# Side-chain recognition between a minibinder and a DUF306 protein

The target, a DUF306 domain-containing protein from Myxococcia: MNQVTLEDTYWALLELNGKAITVSVNDKAPFLELSSKKASAFGFGGCNRFFGTYEATARSLSFGAMGATRMACPEGMGQEQELFTVLATTTRYEIHGSKLLLFADDEPLARFEARTKPE

The starting minibinder, of 73 residues: SPKARREAEDARLLARAERLLAIVEANPGEDWAPSLRLFLKHIIKFLREGDDTASELREVRALLDDVQEIVSQ

In silico complex, binder last:
Amino acid sequence: MNQVTLEDTYWALLELNGKAITVSVNDKAPFLELSSKKASAFGFGGCNRFFGTYEATARSLSFGAMGATRMACPEGMGQEQELFTVLATTTRYEIHGSKLLLFADDEPLARFEARTKPE
Amino acid sequence: SPKARREAEDARLLARAERLLAIVEANPGEDWAPSLRLFLKHIIKFLREGDDTASELREVRALLDDVQEIVSQ
Repeated sequence: MNQVTLEDTYWALLELNGKAITVSVNDKAPFLELSSKKASAFGFGGCNRFFGTYEATARSLSFGAMGATRMACPEGMGQEQELFTVLATTTRYEIHGSKLLLFADDEPLARFEARTKPE
Repeated sequence: SPKARREAEDARLLARAERLLAIVEANPGEDWAPSLRLFLKHIIKFLREGDDTASELREVRALLDDVQEIVSQ
């Protein structure tokens, strides 16, 4: 039986710092994906797209410096900045079924859910 | 063939990303330049490694469209 893996999974964002996220009007949901072949992390923060690198072991996870587009949006900029800060401070992860949890040591930072990549 | 189309798209996106990087590097004083430079370098590395799925190529195309819009303001 195959389990959801950290890599090569479309991770839809659900919560940041204990708060359920909101999705901006007319926008796709924030997400994160990690390419195993290329050691690349990329996604969408709600307004801007981001792309960078990651390193992971069975328990640890850290993201390298992220590049992002620099668009201004009427909503969601604070939530997007929260996500970028979460990624920058992540030190480990846990996977529980279809859920991905990110942590700074013992502090929970974010929760994602595995989903089928949208068109 | 589907593989040949993906390889051709990979090559087109790579050339486009390299041209956009050149524009960004020619404009180091713009607010967007440091972040877009890093963004494009990651995209170029991703594309140079090849073997991309159609879904990955659609995402990269969308990313480059956004960059093009920003630098063309």

The site combines strands bearing the target's R49 and F51 with loops carrying K37, K38 and the stretch from A65 to M71. The binder's second helix lays F39, H42, I43 and F46 against target F51, while the following loop and third helix add salt bridges and further packing.

All structures and effects described here are model predictions, untested by experiment. Each variant is made from, and compared with, the best design so far, called the template.

## I70T

Predicted binding is essentially unchanged. In the third helix, I70 rests against target T69 and M71, whereas the smaller threonine only grazes M71. That packing appears dispensable, and the starting design remains the template.

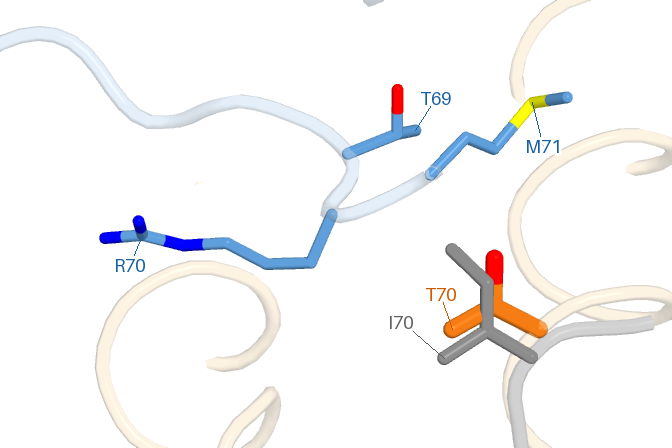
I70T beside target T69, R70 and M71, with the old side chain gray, the new one orange and target residues blue. Only one of the repeated predictions is pictured each time, with dashes for its possible hydrogen bonds; a bond that most other predictions lack is treated as absent in the text.

## F46L/D51A

This pair is predicted to diminish binding. Binder F46 lies against target K38, S40 and F51, and loop residue D51 forms a salt bridge with target K37. The variant cannot be placed reliably; losing either the ring or the charge could be responsible.

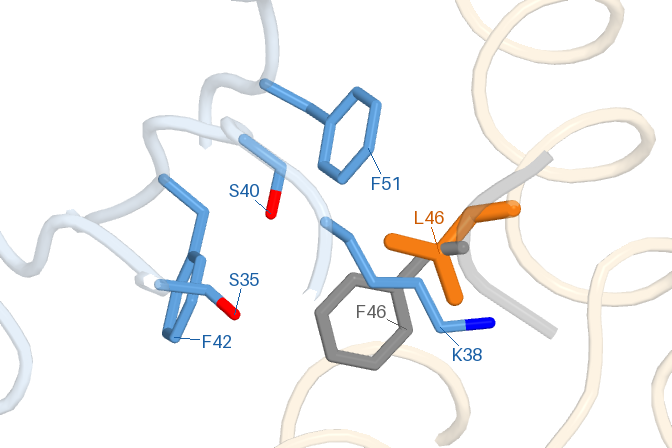
F46L among target K38, S40, F42 and F51.

## D51Y/R58H

The variant underperforms in silico. It gives up the charged side chains that pair binder D51 with target K37 and third-helix R58 with target E119. Lost electrostatic attraction is a plausible cause, although the new arrangement is uncertain.

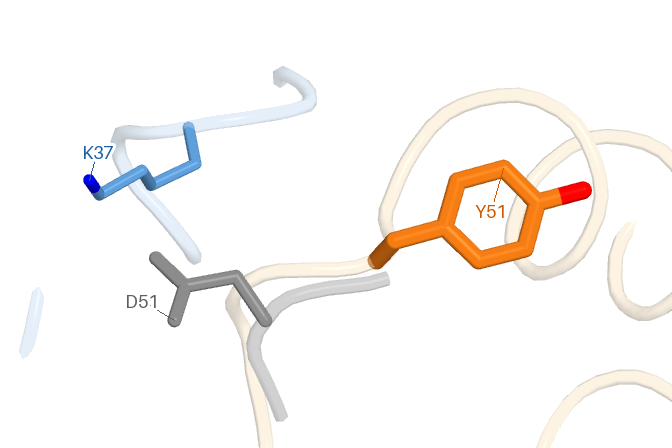
D51Y near target K37.

## W32Y/E49F

The predicted effect is neutral, and neither second-helix mutation is kept. Tyrosine, like W32, merely brushes target R70. Phenylalanine preserves E49's contact with target K38 and also reaches K37, without evident benefit.

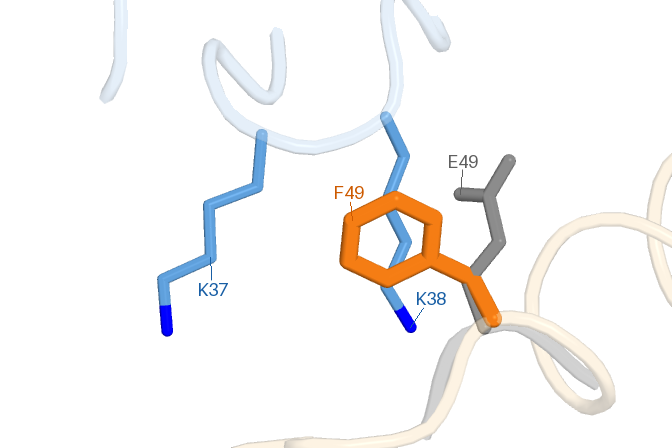
E49F with target K37 and K38.

## H42Y/D52K

By the model, this variant is less likely to bind. Binder H42 sits against target F51 and G52 and hydrogen-bonds to the A65 backbone, while loop residue D52 pairs with target K38. No dependable structure emerges, but tyrosine may fit poorly, and lysine could turn attraction into repulsion.

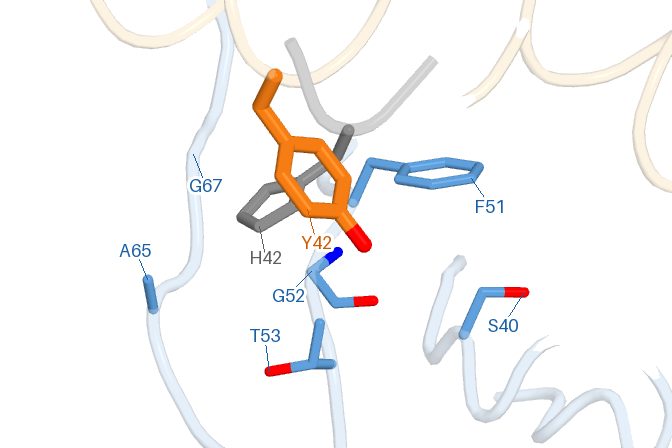
H42Y near target F51, G52 and A65.

## D52T/V67A

These mutations are predicted to boost binding. In the binder's loop, threonine replaces the salt bridge to target K38 with a hydrogen bond. In the third helix, alanine gives up valine's marginal contact with target T69. The contacts do not explain the gain, and neither mutation can be credited alone. Both enter the template.

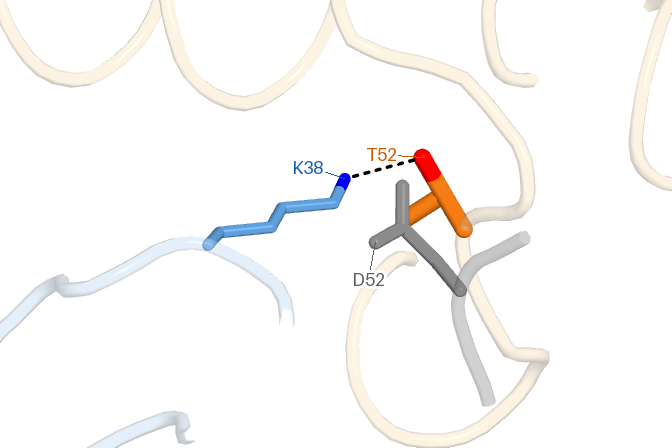
D52T beside target K38.

## L38F/F46L

The predicted effect is strongly negative. Second-helix L38 fits against target A65, M66 and G67, where phenylalanine may be too bulky, and F46L again removes the ring beside target F51. Without a reliable complex, both explanations remain inferences.

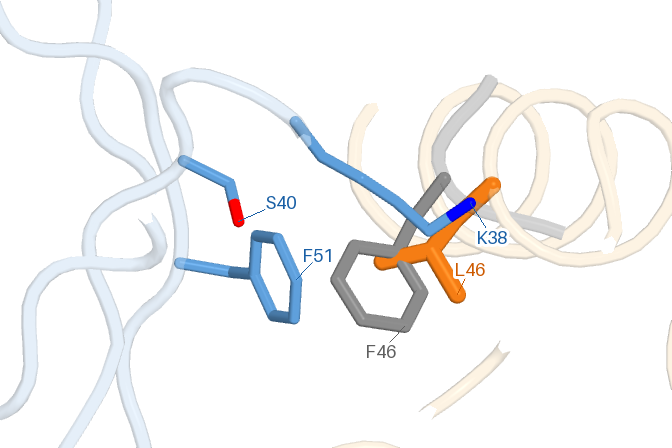
F46L with target K38, S40 and F51.

## W32Q/L36H

This variant performs like the template in silico and is set aside. In the second helix, glutamine loosens W32's contact with target R70, while position 36 shifts from target T69 to R70. Binder P34 gains packing against target A68 and F84 as binder S35 loses its packing against R70, so the changes may cancel.

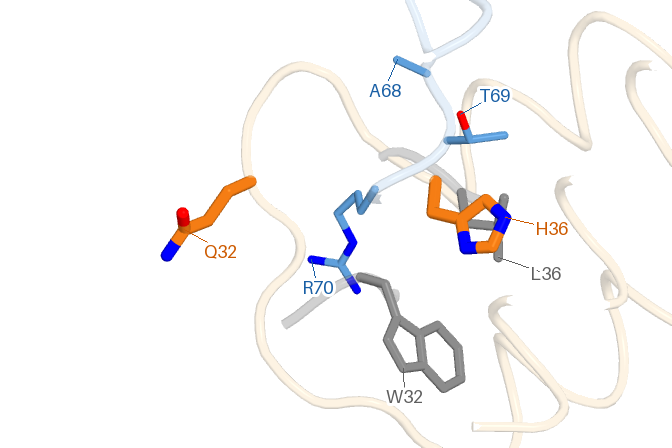
L36H and W32Q along target A68, T69 and R70.

## T52Q

The variant is predicted to bind worse. Binder T52 hydrogen-bonds to target K38. Glutamine can also form hydrogen bonds, but its greater length and flexibility may suit this loop less well; its placement is unresolved.

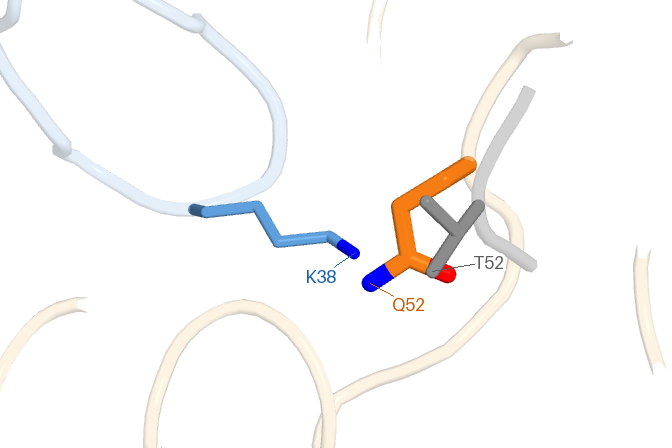
T52Q near target K38.

## H42Y

On its own, this mutation is predicted to diminish binding. The binder's compact histidine combines packing against target F51 and G52 with a hydrogen bond to the A65 backbone. Tyrosine's polar group lies farther out and probably cannot reproduce that geometry, though no trustworthy structure shows this.

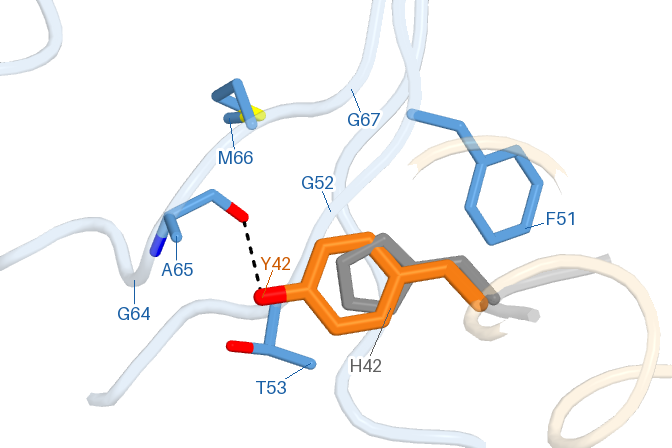
H42Y amid target F51, G52, A65 and M66.

## I70T on the D52T/V67A template

Here the predicted effect is strongly positive, and T70 is carried forward. Isoleucine's contacts with target T69 and M71 give way to packing against target R70 and a hydrogen bond to its backbone. Binder D66 and E69 now meet target M71, and binder S35 gains a backbone-to-backbone hydrogen bond with target A68.

A small hydroxyl-bearing residue seems to let the helices settle against this loop. Since the same mutation is neutral in the starting design, its benefit apparently depends on D52T, V67A or both.

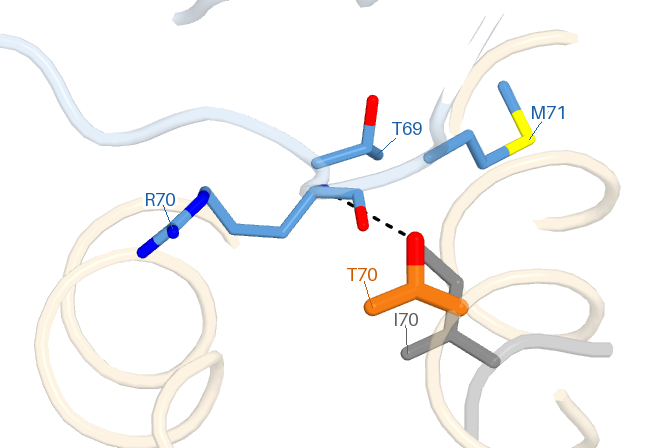
I70T alongside target T69, R70 and M71.

## L36M/F46M

The variant is predicted to bind far worse. Binder position 36 loses its hold on target T69, and M46 retains target K38 and F51 but loses S40. Binder F39 also parts from target R49 and F50. Despite new third-helix contacts, the flexible methionines appear to seat the second helix less well.

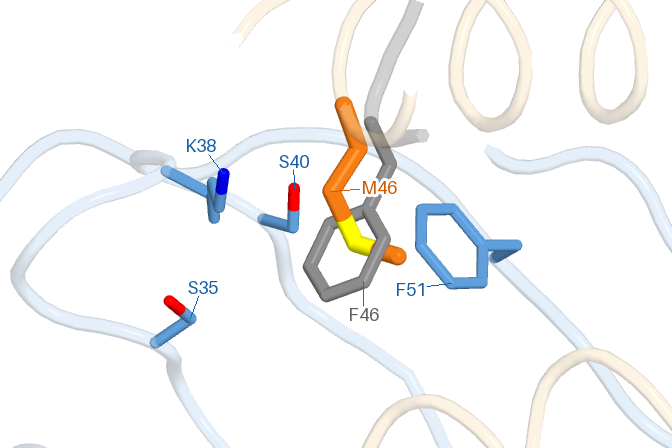
F46M among target S35, K38, S40 and F51.

## L38F/F46Y

This pair underperforms by a wide margin in silico, leaving no reliable binding geometry. Tyrosine keeps a ring at binder position 46 but adds a hydroxyl to accommodate near target S40 and F51. L38F may instead be responsible, by crowding target A65 to G67; neither is tested alone.

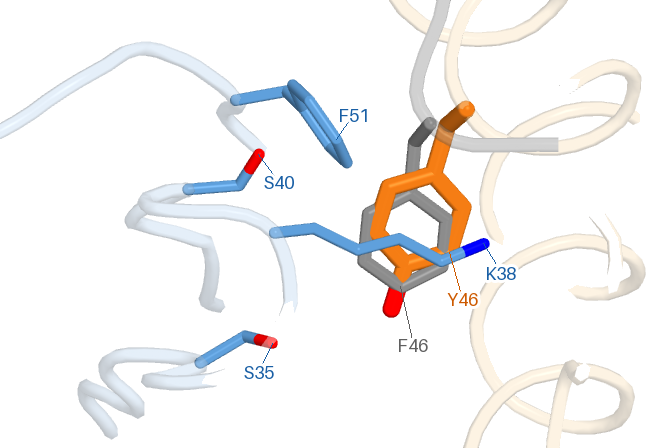
F46Y near target S35, K38, S40 and F51.

## F46A

By the model, this variant is far less likely to bind. Alanine keeps the backbone hydrogen bond to target K38 and contact with F51, but loses the packing against K38 and S40. A salt bridge from binder E59 to target K117 also disappears. This single mutation suggests that the space filled by the phenyl ring matters greatly.

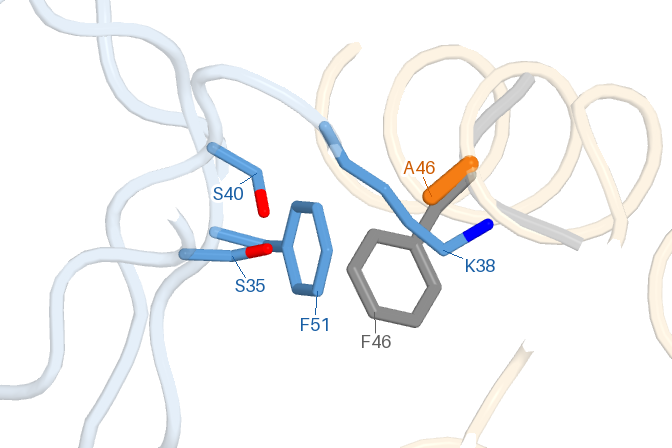
F46A with target S35, K38, S40 and F51.

## L63M/D65R

The variant outperforms the template in silico and replaces it. In the third helix, methionine keeps leucine's contacts with target R49 and F51 and extends to target F42, which binder F46 now touches too. Position 65, previously without a steady partner, brings a positive charge near target R49.

Fuller packing around the aromatic residues may outweigh that repulsion, the approach of binder E56 to target E33, and the loss of binder E59's bridge to target K117. The two mutations' contributions cannot be separated.

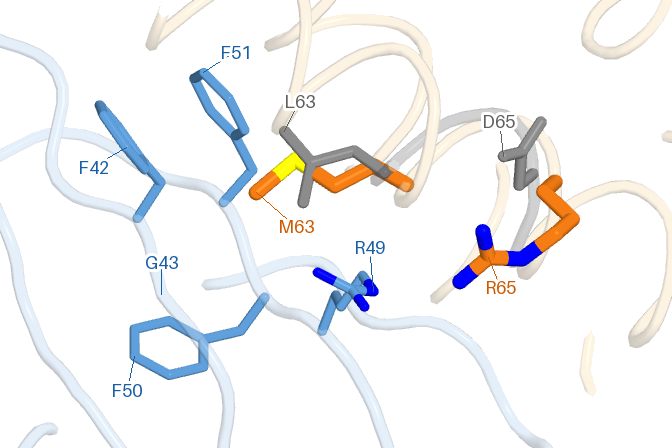
L63M and D65R near target F42, R49 and F51.

## F39I

Predicted binding stays level, and the template keeps F39. In the second helix, isoleucine still meets target F50, F51, G67 and A68, though no longer R49 or T69. A branched hydrophobic side chain apparently covers enough of this patch.

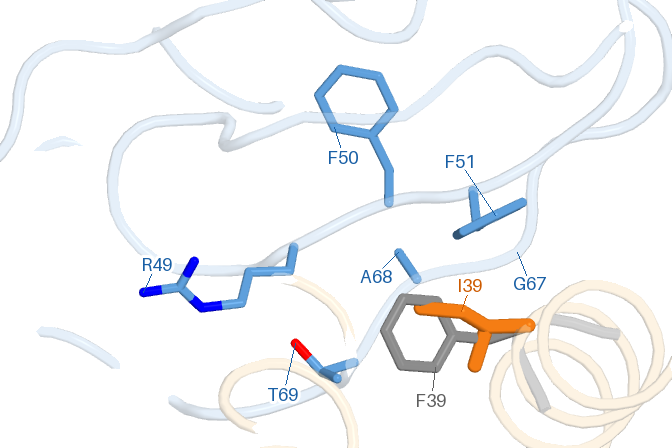
F39I among target R49 to F51 and G67 to T69.

## E49D/S55Q

The predicted effect is negligible, and the pair is not adopted. Binder position 49 touches target K38 with either acid. Third-helix Q55 retains serine's contact with target K117 and adds a hydrogen bond to target E33, which may do little more than replace bonds to water.

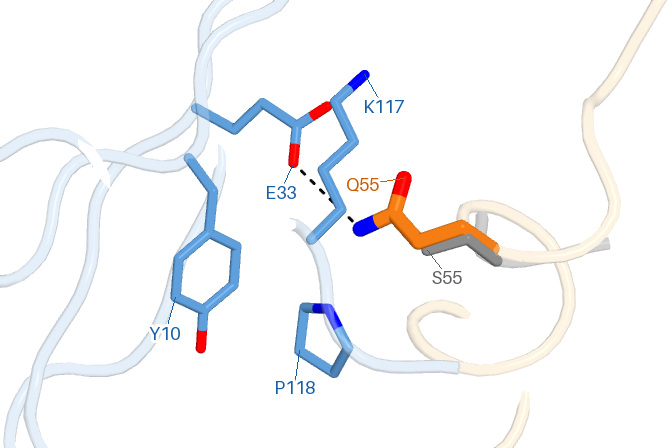
S55Q near target Y10, E33, K117 and P118.

## The final design: D52T/L63M/D65R/V67A/I70T

The best design overall, predicted to bind far better than the starting one: SPKARREAEDARLLARAERLLAIVEANPGEDWAPSLRLFLKHIIKFLREGDTTASELREVRAMLRDAQETVSQ

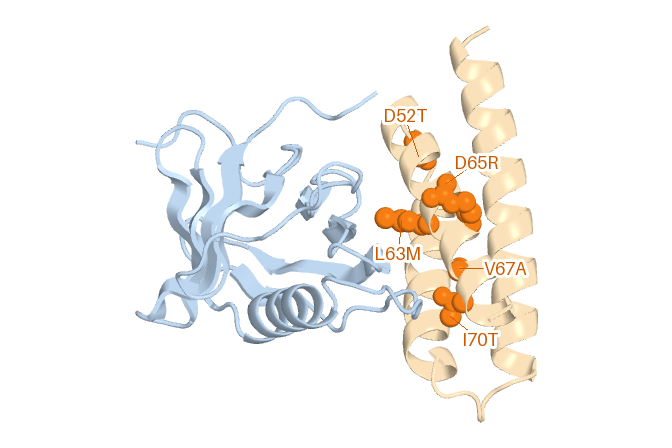
The final complex, with the target pale blue, the binder pale orange and side chains that differ from the start as orange spheres.

## What this target wants from a binder

The predictions favor a hydrophobic face over target F51 and F42, built from binder positions 39, 43, 46 and 63. Phenylalanine at 46 is the clearest preference: every variant replacing it fares worse, although only alanine is tested alone. Position 39 accepts isoleucine, and methionine at 63 is favored in company with R65.

Around that face, the model prefers compact polar side chains: binder H42 for the target's A65 backbone, T52 for target K38 and, once D52T/V67A is present, T70 for the target's R70 backbone.

The predictions argue against tyrosine at binder position 42 and glutamine at 52. On the weaker evidence of paired mutations, they also favor keeping leucine at 38 and aspartate at 51. Positions 32, 49 and 55 tolerate the substitutions tried, but added contacts there bring no predicted gain.